# Mutating a minibinder against an HPt domain-containing protein

The target was an HPt domain-containing protein from Actinomycetes.

Target sequence: MTDNHRPERSGPSGRVCPSVLWALADQVGEGEAAAFMDRFIGLWPQRCHRLHRAVNQHDAEAGLDAALSLSTAASMVGASSLGALASRLHEGISSASTPGAWRDVVAMLDELDQLGNETISDIDRLRRSLMSADEKGHG

Starting binder: MKITEKEVKELIEKVKNAKTKKEKKEVAKEAIKLIDKYLEEFAENEWLVENAPPVIRYLEKAGLKGKFSEYGRDAIVSYLKFLLKEVQK

Co-folded model of the target and the binder:
Amino acid sequence: MTDNHRPERSGPSGRVCPSVLWALADQVGEGEAAAFMDRFIGLWPQRCHRLHRAVNQHDAEAGLDAALSLSTAASMVGASSLGALASRLHEGISSASTPGAWRDVVAMLDELDQLGNETISDIDRLRRSLMSADEKGHG
Amino acid sequence: MKITEKEVKELIEKVKNAKTKKEKKEVAKEAIKLIDKYLEEFAENEWLVENAPPVIRYLEKAGLKGKFSEYGRDAIVSYLKFLLKEVQK
Repeated sequence: MTDNHRPERSGPSGRVCPSVLWALADQVGEGEAAAFMDRFIGLWPQRCHRLHRAVNQHDAEAGLDAALSLSTAASMVGASSLGALASRLHEGISSASTPGAWRDVVAMLDELDQLGNETISDIDRLRRSLMSADEKGHG
Repeated sequence: MKITEKEVKELIEKVKNAKTKKEKKEVAKEAIKLIDKYLEEFAENEWLVENAPPVIRYLEKAGLKGKFSEYGRDAIVSYLKFLLKEVQK
């Protein structure tokens, strides 16, 4: 319930933790890890739209699932900053009982858009790096 | 005590096909139990261990209420598919 006071793996430069993706690649191979990254990238517009719709409509049930499922998926691709924002959105929606509380949740949507787009760019860059190293065989 | 390839495959199909509130609750209970079993049996796969808590959290908060969406279903199935690959080693 309370905030997690433990520091993230890194500060602002650590929107995506590459070691999460490399651990996955070690388990399943670079091709399958890259496909998983592509799936996250491909679903991002729908996840974002779903959260916007729920929050703007004050639809707590849809919003809670949208935020929680995003937090889960973000963790799985190492997107720790986006996952943390999704958790904040989930908490805000869980406790939204007044119009003022919903305004605070709505205010987070611009941050969601910006961080999400930056996260997608980071993941795409990491995916290309993963596939480029494998393809060349040079390292 | 060991997780079998068969039980992971069967659970994946159940999660993919769960449509009703009751079905979703049942598969969520099964998924939590299976993931907990994996963690108790000297789980050493870094990715699976690190992502078990957020997946279990989703299963508890949405799944046990029979309310997981297709976006939540996607996350659950993805985790279980990677668990399957670990079991197949």

All structures and binding changes here were predicted computationally, and none was checked by experiment.

## Design 1: E86D

When E86D was modeled, the complex was stabilized. On binder helix 4, both Glu86 and the shorter Asp86 only grazed the target's Gln27, so the contacts did not explain the gain. The mutation was carried forward into the running best.

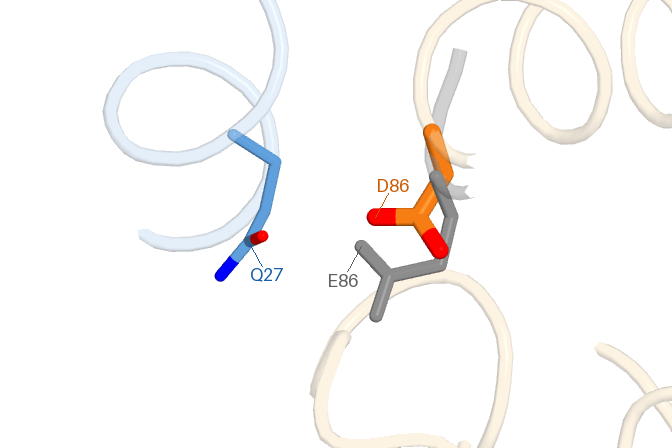
E86D, with the old side chain in gray, the new one in orange and target Gln27 in blue. Each close-up shows one of several predicted models, with close polar atoms joined by dashes; a bond that most other predictions lack is treated as absent in the text.

## Design 2: Y71R

With Y71R, predicted affinity worsened sharply. Tyr71, on binder helix 4, had hydrogen-bonded to the target's Gln46 and lain against Gln46, Arg47 and Arg50. The variant could not be placed reliably, but another positive charge beside those arginines was plausibly repelled.

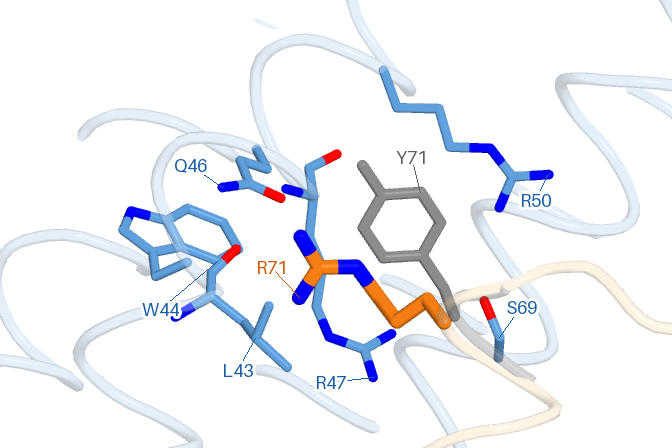
Y71R superimposed on the earlier design's pose, near target Gln46, Arg47 and Arg50.

## Design 3: W47I

The W47I variant was predicted to associate far less readily than the running best. Trp47, on binder helix 3, had covered the target's Val20, Leu24, Phe36 and Met76 and hydrogen-bonded to the Met76 backbone. No trustworthy pose emerged, though isoleucine presumably offered too little surface, and its side chain could not supply that bond.

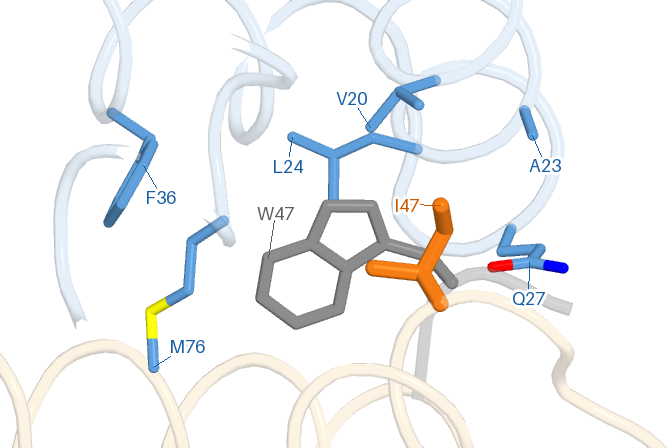
W47I among target Val20, Leu24, Phe36 and Met76.

## Design 4: G72H

G72H greatly weakened modeled engagement. On binder helix 4, Gly72 had just brushed the target's Ser69, whereas histidine pressed against Asp65 and Ser69 and hydrogen-bonded to the latter's backbone. However, binder Tyr58 lost target Asp65, and binder Pro54 lost target Ser75, suggesting that the added bulk displaced more useful contacts.

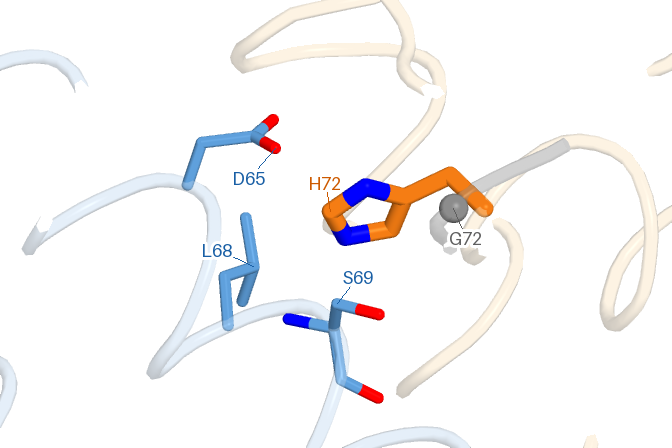
G72H beside target Asp65, Leu68 and Ser69.

## Design 5: Y79H

Relative to the running best, Y79H was expected to bind much worse. Either ring on binder helix 4 made only marginal contact with the target's Met76, leaving the loss unexplained. Tyrosine may have been supporting the binder's own fold.

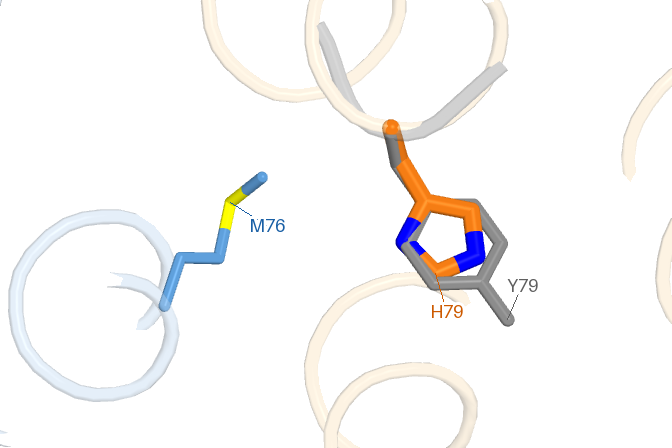
Y79H next to target Met76.

## Design 6: F82A

Modeling F82A strongly destabilized the complex. Phe82, on binder helix 4, had nestled against the target's Leu24, Val28 and Phe36, while alanine scarcely reached Val28. Removing the ring probably left this hydrophobic patch poorly covered.

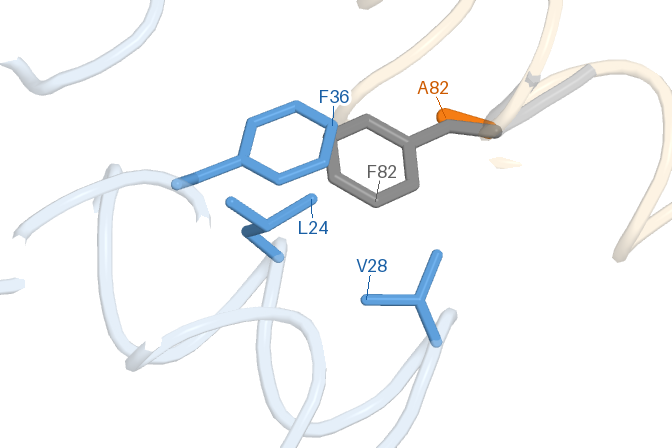
F82A with target Leu24, Val28 and Phe36.

## Design 7: W47F

For W47F, computed affinity fell steeply. Phenylalanine on binder helix 3 still met the target's Val20, Leu24 and Met76, but lost Phe36 and the hydrogen bond to the Met76 backbone. New contacts from binder Ala75 to target Thr72 and binder Tyr79 to target Met76 did not compensate. Apparently tryptophan's size, its ring NH or both mattered.

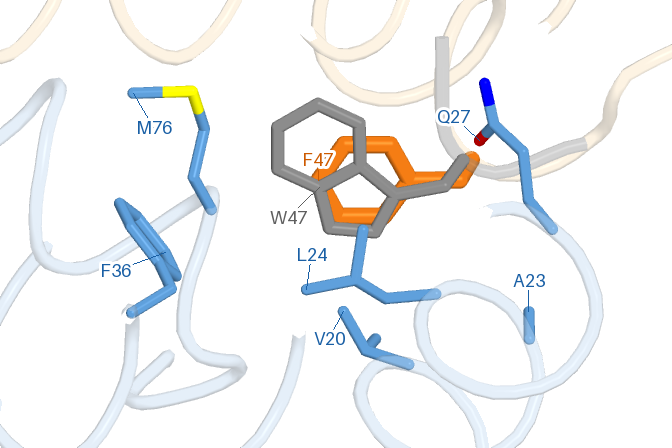
W47F amid target Val20, Leu24, Phe36 and Met76.

## Design 8: Y58V

The Y58V variant was predicted to associate less readily than the running best. Tyr58, on binder helix 3, had rested on the target's Asp65, Leu68 and Ser69 and hydrogen-bonded to Asp65. Valine kept only Leu68 of these, although both it and binder Pro54 picked up target Thr72, perhaps cushioning the loss.

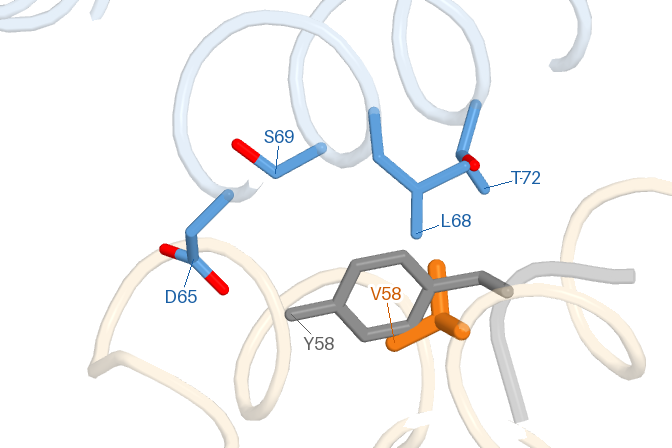
Y58V near target Asp65, Leu68, Ser69 and Thr72.

## Design 9: D74H

With D74H, predicted engagement faded severely. Asp74, on binder helix 4, had formed a salt bridge with the target's Arg39. Histidine still touched Arg39 and added target Leu43, but the bridge disappeared, as did binder Tyr71's backbone hydrogen bond to target Arg47. Charge seemed more valuable here than extra packing.

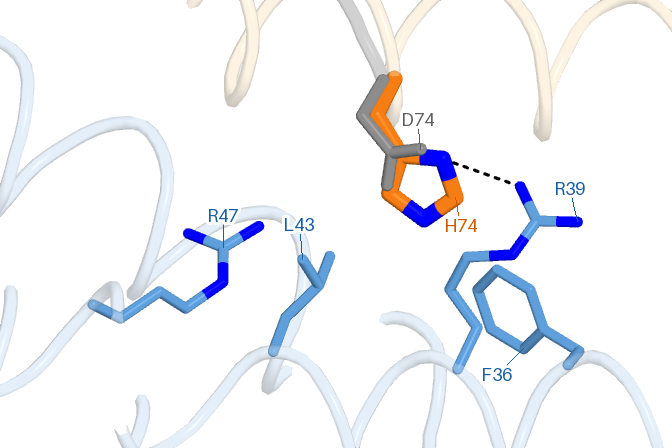
D74H alongside target Phe36, Arg39, Leu43 and Arg47.

## Design 10: D86N

Compared with the running best, D86N was expected to bind about equally well. Aspartate and asparagine on binder helix 4 both skimmed the target's Gln27, suggesting that the negative charge was dispensable. The running best kept Asp86.

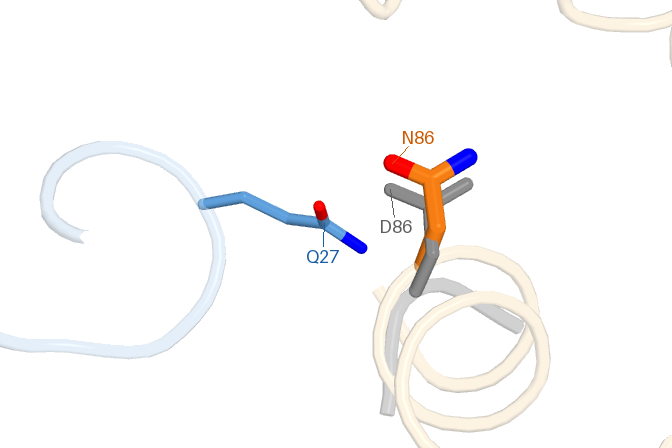
D86N beside target Gln27.

## Design 11: R57Y

When R57Y was modeled, the complex became more stable. Arg57, on binder helix 3, had hardly reached the target's Leu68 and His90, whereas tyrosine settled against Leu68. An aromatic face plausibly suited that leucine better than a flexible, charged chain. Elsewhere, binder Phe82 gained a backbone hydrogen bond to target Gln27, while binder Tyr71 lost its own to target Arg47. R57Y joined E86D in the running best.

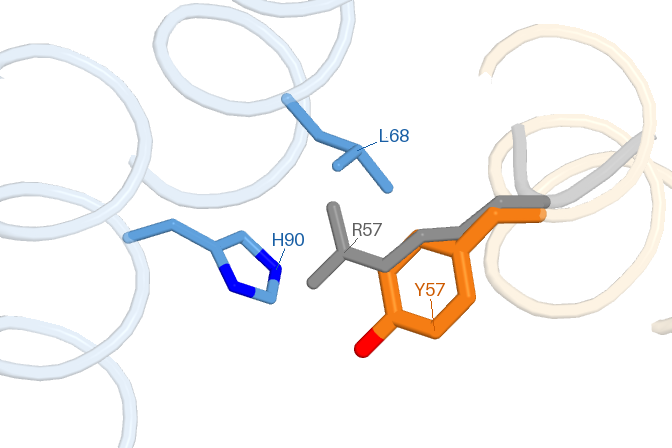
R57Y with target Leu68 and His90.

## Design 12: K85H

After K85H, predicted affinity was far lower. Lys85, on binder helix 4, had lain along the target's Val28 and formed a salt bridge with Glu32. Histidine kept Val28 and hydrogen-bonded to the target's Gln27 backbone, but gave up Glu32. Other hydrogen bonds also shifted, though the missing charge pair seemed the likeliest cause.

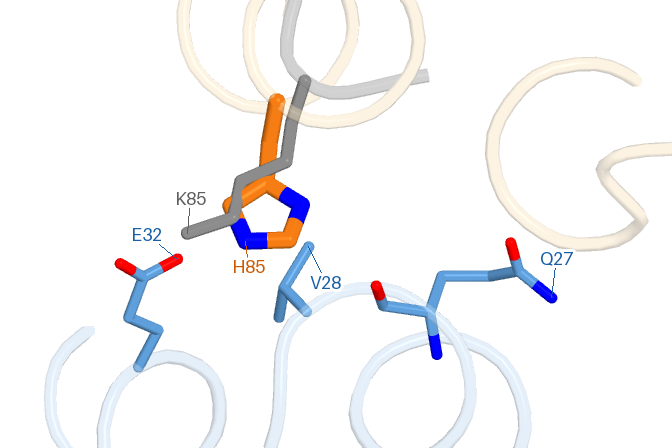
K85H near target Gln27, Val28 and Glu32.

## Design 13: Y58S

In the model, the Y58S variant associated much less readily than the running best. Serine on binder helix 3 retained the target's Leu68 but lost Asp65 and Ser69. Packing also lapsed between binder Lys61 and target Leu68, and between binder Lys85 and target Glu32. Serine cost more than valine had, possibly because it offered less nonpolar surface.

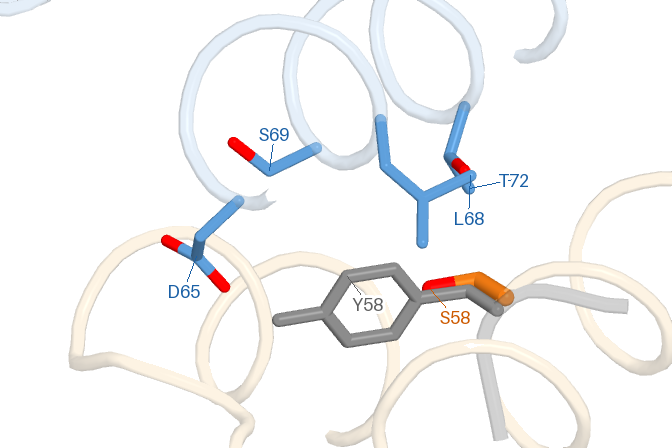
Y58S among target Asp65, Leu68, Ser69 and Thr72.

## Design 14: Y71D

The Y71D variant's computed engagement weakened. Aspartate on binder helix 4 touched the target's Arg47 and formed a salt bridge with Arg50, but sacrificed tyrosine's hydrogen bond to Gln46 and its broader packing. This basic patch appeared to tolerate an acid better than arginine, while still preferring tyrosine.

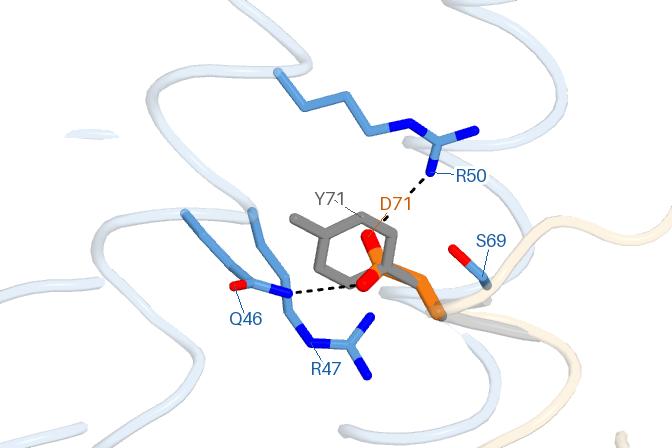
Y71D beside target Gln46, Arg47 and Arg50.

## Design 15: L48I

Against the running best, L48I was predicted to bind far worse. Both side chains on binder helix 3 only brushed the target's Gln27, so the contacts offered no explanation. Isoleucine's branching near the backbone may have suited the helix poorly.

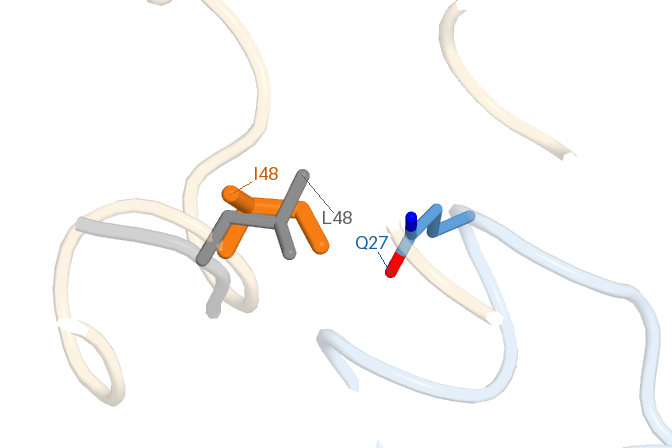
L48I next to target Gln27.

## Design 16: F82M

F82M destabilized the modeled complex. Methionine on binder helix 4 preserved contact with the target's Leu24, Val28 and Phe36, but the backbone hydrogen bond to target Gln27 was lost. Contacts gained by binder Tyr71 and Tyr79 did not make up for the change. The penalty was milder than alanine's, suggesting that a flexible hydrophobic chain partly replaced the ring.

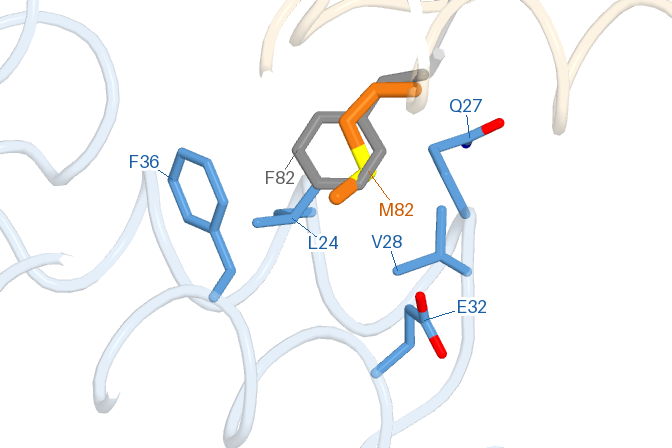
F82M with target Leu24, Gln27, Val28 and Phe36.

## The final design and what the target favored

The best design overall carried E86D and R57Y. It was predicted to bind far better than the starting binder, with a confidently modeled interface.

Final binder: MKITEKEVKELIEKVKNAKTKKEKKEVAKEAIKLIDKYLEEFAENEWLVENAPPVIYYLEKAGLKGKFSEYGRDAIVSYLKFLLKDVQK

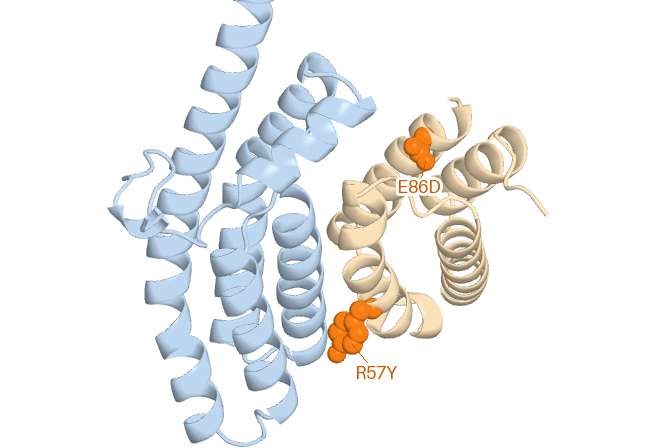
The final complex, with the target in pale blue, the binder in pale orange and the E86D and R57Y side chains as orange spheres.

The predictions favored large aromatic side chains across the interface. On the target's hydrophobic surface, that meant binder Trp47 over Val20, Leu24 and Met76, and binder Phe82 over Leu24, Val28 and Phe36. Tyrosines suited the other sites, with binder Tyr57 on target Leu68, binder Tyr58 bonded to target Asp65, and binder Tyr71 against target Gln46, Arg47 and Arg50.

They also favored complementary charges: an acid at binder position 74 for target Arg39, and lysine at 85 for target Glu32. At binder position 86, a short polar side chain did best. The changes to avoid were shrinking the aromatic anchors, trading either salt bridge for histidine, putting arginine at binder position 71 and adding bulk at binder Gly72. Finally, the predictions favored keeping binder Leu48 and Tyr79, where even modest substitutions were costly despite minimal contact with the target.